Binder design against a protein arginine phosphatase

The target was a low molecular weight protein arginine phosphatase from Amphibacillus, possibly one domain of the full protein. The binding site was a mostly helical surface, and the binder was a 63-residue minibinder.

Target sequence: MKILFVCTGNTCRSPMAEAILKSKSNFEVQSAGIAAMTGQPTNPKAIDTLKANQIDFSGQSQQLDSELVDWADLILTMTNHHKQVITSHFSSGIDKVFTLKEYTSDDADETWQALKATYLKLEEKRASTSENSTKEEIEACLSEEMAKIRRLEEKLRDLDIVDPFGQNHEAYQQAYQEINSAIDKLIEKLPE

Starting binder: MSKLFEKLEDYKGSKELFKEMKSYTKEFVSFVYQFFGYYRGKNEKIREAYKEIKKVYKEFLKQ

Computed backbone of the complex, before any changes:
């Protein structure tokens, strides 16, 4: 199975994901960036973080293109923005691109179902509102559902892997931990 | 409302879908687009619905 990890520059997050999955499996793995300068070395903090976790890695950035998209069986992005760029620019990638954390999260499905239920309740209440209701009365009626939607949508944003670029080694270690945990779940989910 | 999701999952036509989506808020339309985007890999029916919702959502944003 051929797996492509994608982030912005392909120097921090997606190289760590590539390195981790290569260290734990025999899958064919590459990484790329939606806005990469081809040939840039992996960021030294990412290399140091991998080394601290007994993973040796060296690599150079590559710009995402149609050849890489076609090569991949599965495309796993670090954020929802990366996923949206791929679905917009590469029609052959639409059916095989997901964010890494949404693809591997135990809670993502529950969050999406709760959002669906809450939006449906919101629209039921909106449809039941009297034509004579003031704007303030309508907002008060809907306030519980709107607050719940905000909380649930924040949970979905937490499924992005934060860019450690320009930050300290602790930020890189945190990104590593998130990626590594998601990759352990990915290996459990994927057929060999 | 429940019927809207049933229509989207069973996809019958883009004109009816677009007309119905215009009666809802931008936030709700955005949610529907993203919901079907998340589930597009579950089955072919949802995947085809997602492709149509994407077209409708793009048209909706032009307003």
């Amino acid at each position: 199975m051929k797996i492509l990890f994608v982030c912005t520059g392909n120097t921090c997050r997606s190289p760590m994901a590539e390195a981790i999955l290569k260290s734990k499996s025999n899958f064919e793995v590459q990484s790329a960036g939606i806005a990469a300068m081809t040939g840039q070395p992996t960021n030294p903090k990412a290399i140091d973080t991998l080394k601290a976790n007994q993973i040796d890695f060296s690599g150079q950035s590559q710009q995402l293109d149609s050849e890489l998209v076609d090569w991949a069986d599965l495309i796993l992005t670090m954020t929802n923005h990366h996923k949206q760029v791929i679905t917009s620019h590469f029609s052959s990638g639409i059916d095989k691109v997901f964010t890494l954390k949404e693809y591997t999260s135990d809670d993502a499905d529950e969050t999406w179902q709760a959002l669906k239920a809450t939006y449906l309740k919101l629209e039921e209440k909106r449809a039941s509102t009297s034509e004579n209701s003031t704007k303030e009365e309508i907002e008060a009626c809907l306030s519980e559902e709107m607050a719940k939607i905000r909380r649930l949508e924040e949970k979905l944003r937490d499924l992005d892997i934060v860019d450690p670029f320009g930050q300290n080694h602790e930020a890189y270690q945190q990104a590593y931990q998130e990626i590594n945990s998601a990759i352990d779940k990915l290996i459990e989910k994927l057929p060999e | 409302m429940s019927k809207l999701f049933e229509k989207l999952e069973d996809y019958k036509g883009s004109k009816e879908l677009f007309k119905e989506m215009k009666s809802y808020t931008k936030e709700f339309v955005s949610f529907v687009y993203q919901f079907f985007g998340y589930y597009r890999g579950k089955n072919e029916k949802i995947r085809e619905a997602y492709k149509e919702i994407k077209k409708v959502y793009k048209e909706f944003l032009k307003q």

The site included a helical stretch of the target running from A108 to R126, with W112, K116, Y119 and L120 along it, and a neighboring patch around K83, T87, I94 and D95. Every structure and binding outcome here was computed, not measured. Each variant was built on and compared with the parent sequence, meaning the best design up to that point.

The first variant was Y38W, in the binder's third helix. Y38 lay against target E102, A108, D109 and W112 and hydrogen-bonded to the D109 backbone. The variant was expected to be a much weaker binder, and no reliable bound structure emerged. Tryptophan is bulkier and lacks the hydroxyl, so it probably fitted this partly polar spot poorly.

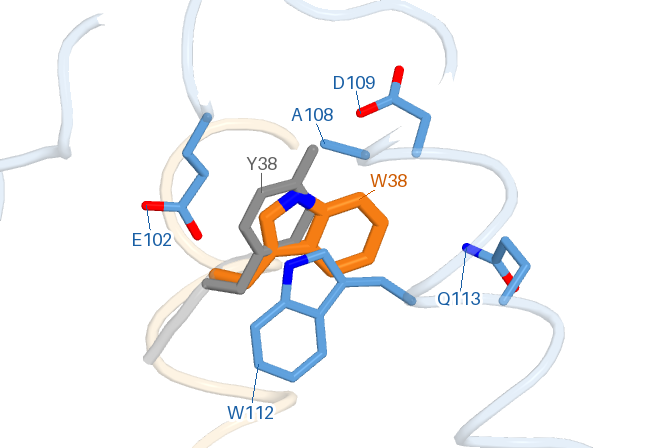
Y38W beside target E102, A108, D109 and W112, with the old side chain gray, the new one orange and target residues blue. In every panel, a dashed line is a polar contact in that particular model; the text counts only contacts that most of the models share.

Y24F changed a binder loop residue that only grazed target E123. It was predicted to improve binding and became the parent sequence. F24 rested against E123 and binder T25 gained contact with target R126, although binder K54 lost a hydrogen bond to the target's T87 backbone. Without a hydroxyl to keep solvated, the ring may have settled more easily against the glutamate's carbon chain.

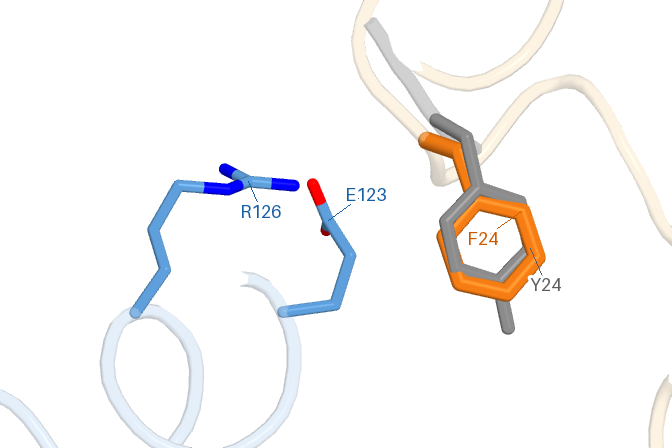
Y24F with target E123 and R126.

Next came F28V with R47N. In the third helix, F28 contacted target Y119 and E123, while R47 in the fourth formed a salt bridge with target D95. The pair was predicted to impair binding. V28 kept both partners, but N37's counterpart is not involved here: it was N47 that scarcely reached D95. Binder M1 and T25 also lost contact with target E124 and R126, respectively. Either the smaller hydrophobic surface or the missing charge pair could have been responsible.

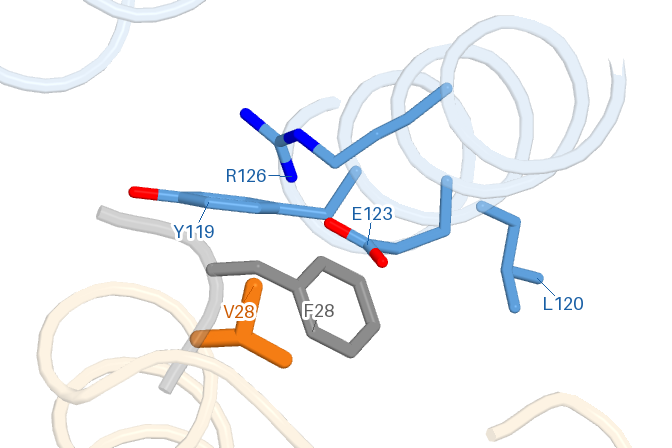
F28V with target Y119, L120, E123 and R126.

F35T and R40M were combined in the third helix. F35 sat against target W112 and K116. R40 touched target I94 and V97 and hydrogen-bonded to their backbones, despite lying near the like-charged K83. This variant was expected to be a far weaker binder and could not be placed reliably on the target. Threonine offers little to cover a tryptophan, and methionine cannot replace arginine's hydrogen bonds, so both changes were plausible culprits.

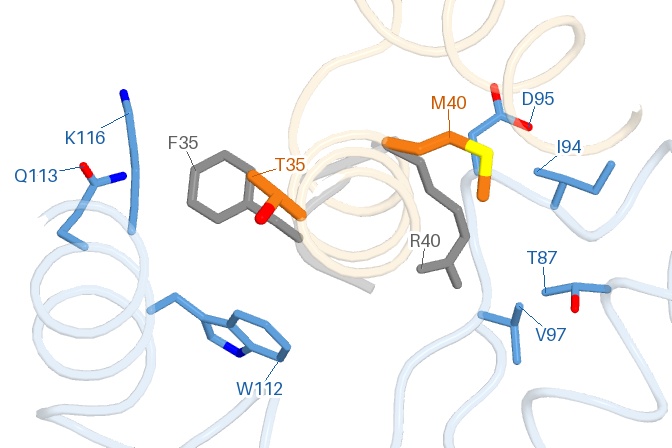
F35T and R40M laid onto the parent's pose, with target I94, V97, W112 and K116.

Another variant paired F24M with F31D. F24 leaned on target E123, and F31, in the third helix, was surrounded by target W112, L115, K116 and Y119. Together the changes were predicted to impair binding severely, leaving no trustworthy model of the complex. Burying a carboxylate among largely nonpolar groups is costly, which made F31D the likelier cause, though it was not tested alone.

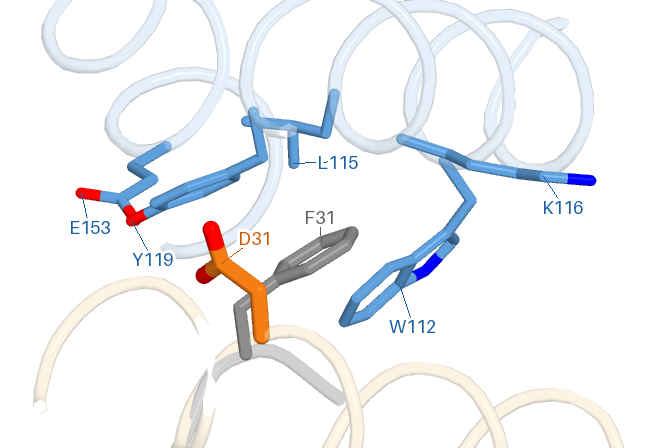
F31D laid onto the parent's pose, with target W112, L115, K116 and Y119.

F5Y added a hydroxyl to a ring in the binder's first helix that lay on target K116 and L120. The result was expected to be a weaker binder. Y5 kept both contacts, and binder K54 even regained its bond to target T87, so the contacts did not explain the decline. Perhaps a polar group was unwelcome beside the leucine.

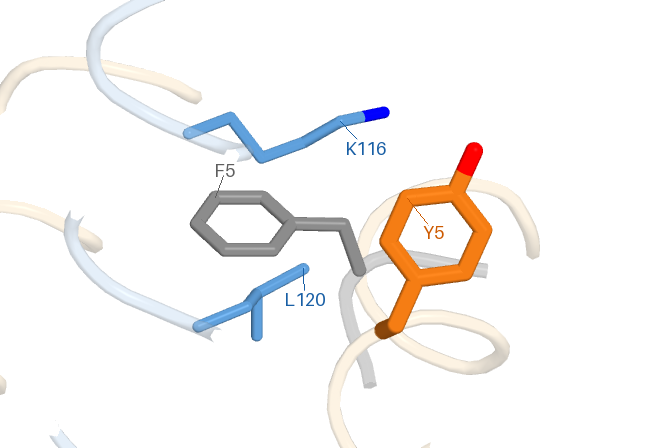
F5Y with target K116 and L120, the old binder laid onto the new pose.

L4H and Y38N were then made together. L4, in the first helix, touched target L120, and Y38 sat among target E102, A108 and W112. They were predicted to impair binding greatly, and the binder found no convincing position. L4H may have contributed, but both a larger and a smaller residue at 38 had now accompanied this result, suggesting that tyrosine fitted that space closely.

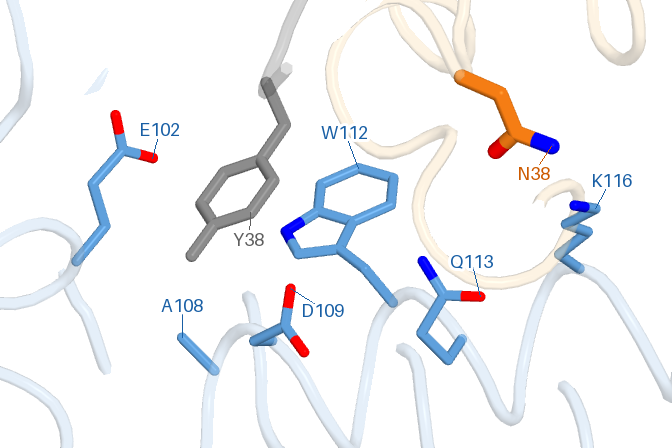
Y38N laid onto the parent's pose, with target E102, A108, D109 and W112.

G37N put a side chain on a third-helix position that had no consistent target contact. This variant was expected to be a stronger binder and was carried forward. N37 hydrogen-bonded to target K83, Q84 and T87, and binder Q34 also bonded to Q84. Around target D109, binder Y38 gained a hydrogen bond and K42 a salt bridge, while Y39 lost some contact. An amide can both donate and accept hydrogen bonds, which likely suited this polar patch, and replacing glycine may also have steadied the helix.

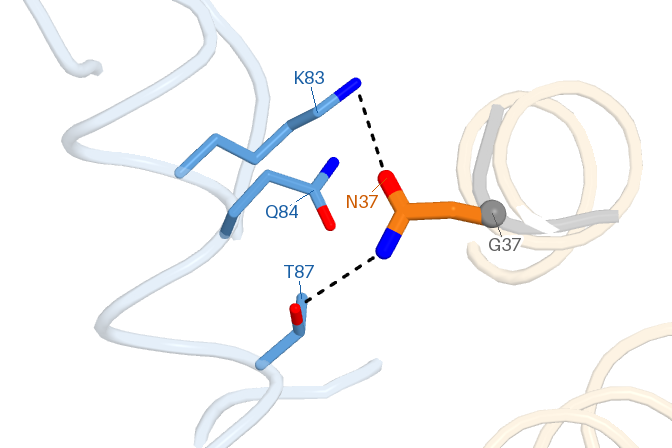
G37N with target K83, Q84 and T87.

At the binder's N-terminus, M1V replaced a methionine that stretched across target L120, E123 and E124. The change was predicted to impair binding. V1 still touched L120 and E123 but missed E124, and two distant contacts disappeared, binder N37 with target Q84 and binder R40 with target T87. The short, branched side chain probably lacked the necessary reach.

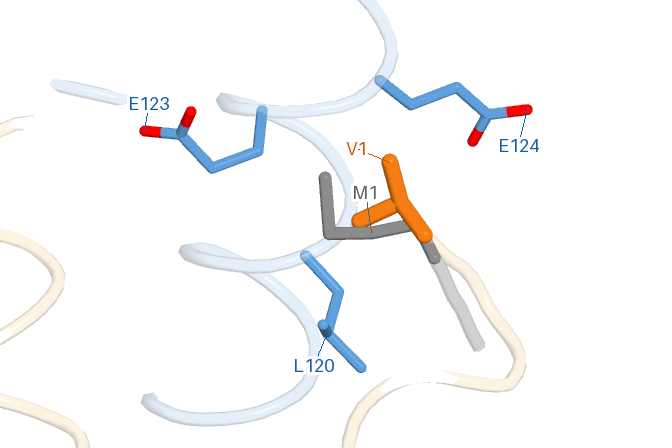
M1V with target L120, E123 and E124.

T25S trimmed a loop residue that only brushed target E123 and R126. Predicted binding was essentially unchanged, so the parent sequence stayed. S25 hydrogen-bonded to both residues and binder F28 reached target L120, but binder N37 lost its bonds to target Q84 and T87, and Y38 its bond to the D109 backbone. The gains and losses may have cancelled.

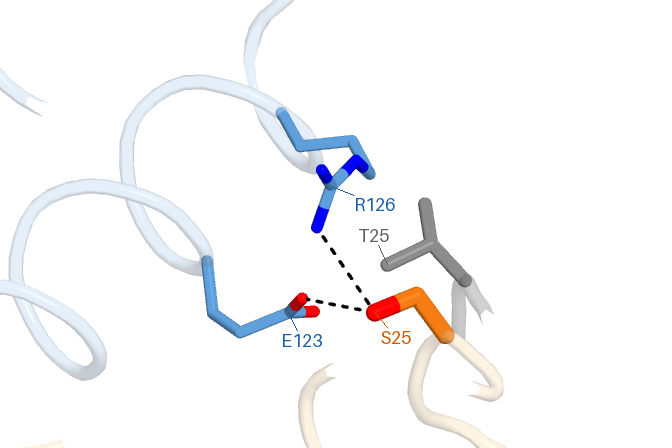
T25S with target E123 and R126.

F5R returned to the phenylalanine lying on target K116 and L120. It was expected to give a weaker binder. R5 kept L120, lost K116 and formed a salt bridge with target E124, while binder L8 also met L120. The new charge pair apparently did not make up for the lost ring. Together with F5Y, this suggested a preference for a nonpolar side chain here.

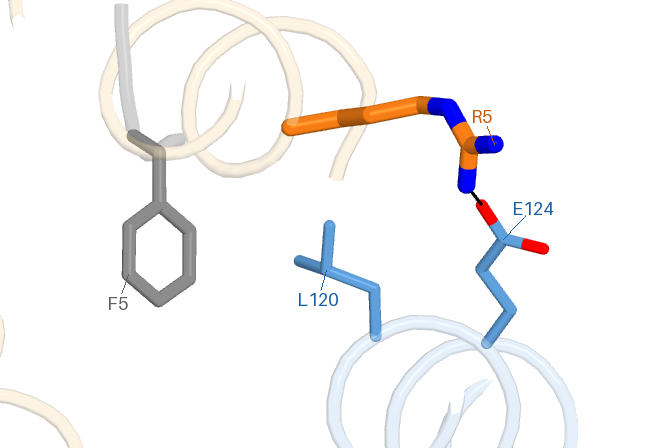
F5R with target L120 and E124, the old binder laid onto the new pose.

Q34M altered a third-helix glutamine that hydrogen-bonded to target Q84 and rested on W112. It was predicted to leave binding about the same and was not kept. M34 held the W112 contact without the hydrogen bond, implying that the bond was worth little or that a more hydrophobic side chain compensated.

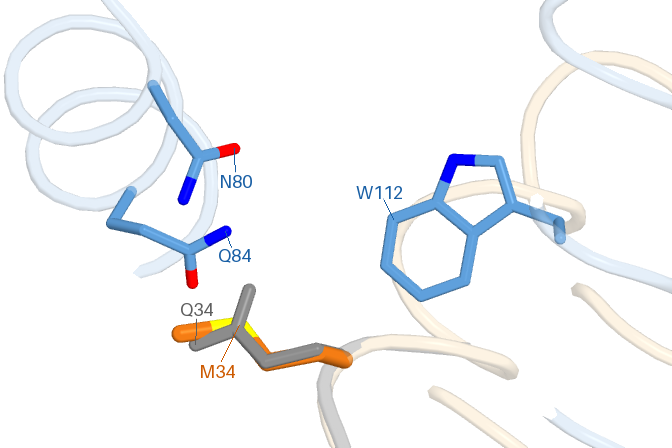
Q34M with target N80, Q84 and W112.

M1R offered a different replacement for the methionine spanning target L120, E123 and E124. The variant was expected to bind about as well as the parent sequence, which was retained. R1 touched only E124, and binder Y38 lost its bond to the target's D109 backbone. Since arginine was tolerated and valine was not, a side chain long enough to reach E124 may have mattered more than hydrophobicity.

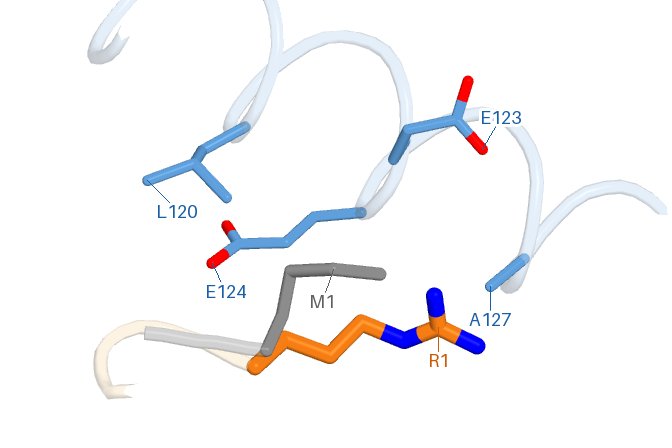
M1R with target L120, E123 and E124.

Y33H was then combined with Q34M. Both original third-helix residues hydrogen-bonded to target Q84, and Q34 also touched W112. There was no clear change in predicted binding, and the pair was dropped. H33 made no lasting contact, M34 stayed on W112, and binder N37 lost its bonds to target K83 and Q84. Losing three bonds to Q84 at no evident cost suggested that it was a dispensable partner.

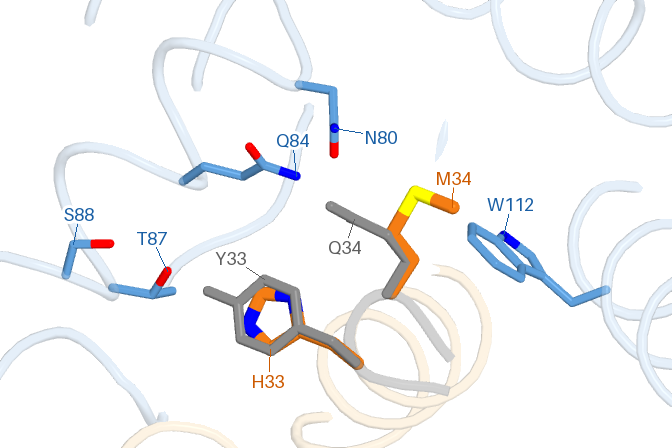
Y33H and Q34M with target Q84, T87, S88 and W112.

S2T added a methyl group to an N-terminal loop residue at the fringe of target E124. Binding was predicted to be similar, and the parent sequence stood. T2 remained just as peripheral, probably leaving the methyl little to do, and binder N37 again lost its bond to target Q84.

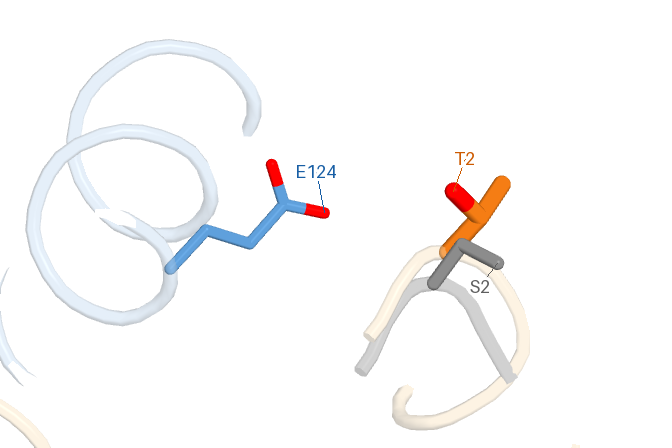
S2T with target E124.

L17I came together with Q34R. L17, in the second helix, had no regular target contact, whereas Q34 bonded to target Q84 and lay on W112. The variant was expected to be a stronger binder and became the parent sequence. I17 stayed clear of the target. R34 kept W112 and formed a salt bridge with target E153, while neither it nor N37 bonded to Q84. Arginine can lie along an aromatic ring and still reach a carboxylate, making it the likelier contributor, but an effect of L17I on the binder's fold could not be excluded.

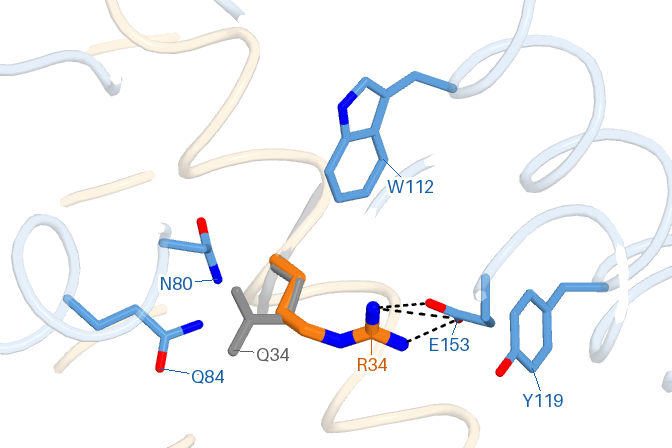
Q34R with target Q84, W112, Y119 and E153.

F24V was paired with K54L. F24 rested on target E123, and K54, in the fourth helix, hydrogen-bonded to the target's T87 backbone. The combination was predicted to impair binding and was discarded. V24 hardly reached E123, and L54 lay against target S88. Binder T25, Y50 and K51 gained contacts, but M1 slipped off target L120 and E124, and R40 lost its packing against I94. Removing the ring may have loosened that end of the interface, though the two changes were not separated.

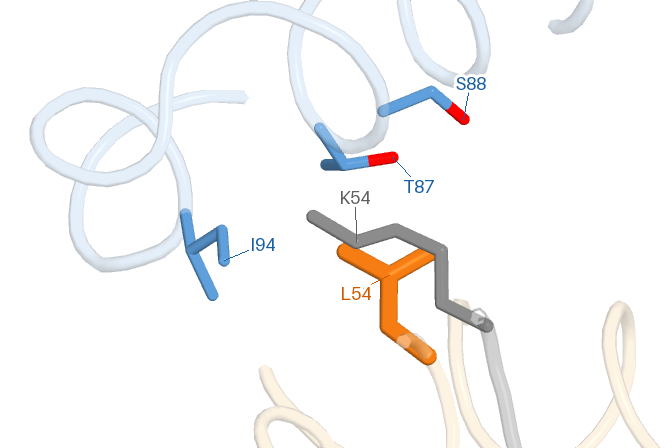
K54L with target T87, S88 and I94.

The best design overall carried L17I, Y24F, Q34R and G37N. It was expected to be a much stronger binder than the starting design, and its interface was modelled with confidence.

Final binder: MSKLFEKLEDYKGSKEIFKEMKSFTKEFVSFVYRFFNYYRGKNEKIREAYKEIKKVYKEFLKQ

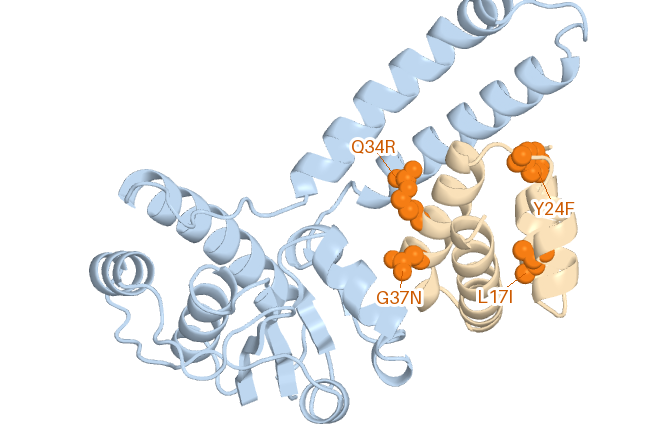
The final complex, with the target pale blue, the binder pale orange and side chains that differ from the start as orange spheres.

For this target, the predictions favored an aromatic core along the helix bearing W112, K116, Y119 and L120. Binder F5, F28, F31 and F35 covered that surface, with Y38 beside target E102, A108 and D109, and F24 against E123. The evidence was most direct for F5, F24 and Y38, since the others were changed only in pairs.

Around that core, the predictions favored an asparagine at binder position 37 facing target K83 and T87, and probably an arginine at 34 spanning W112 and E153. They also supported a long side chain at position 1 and, less directly, keeping R40 against the I94 and V97 backbones and R47 beside D95. Binder positions 2, 25 and 33 tolerated the changes tried, and bonds to target Q84 appeared optional. The things to avoid, on these predictions, were shrinking the core rings, making them more polar or charged, enlarging Y38, and trading an aromatic contact for a salt bridge at the edge.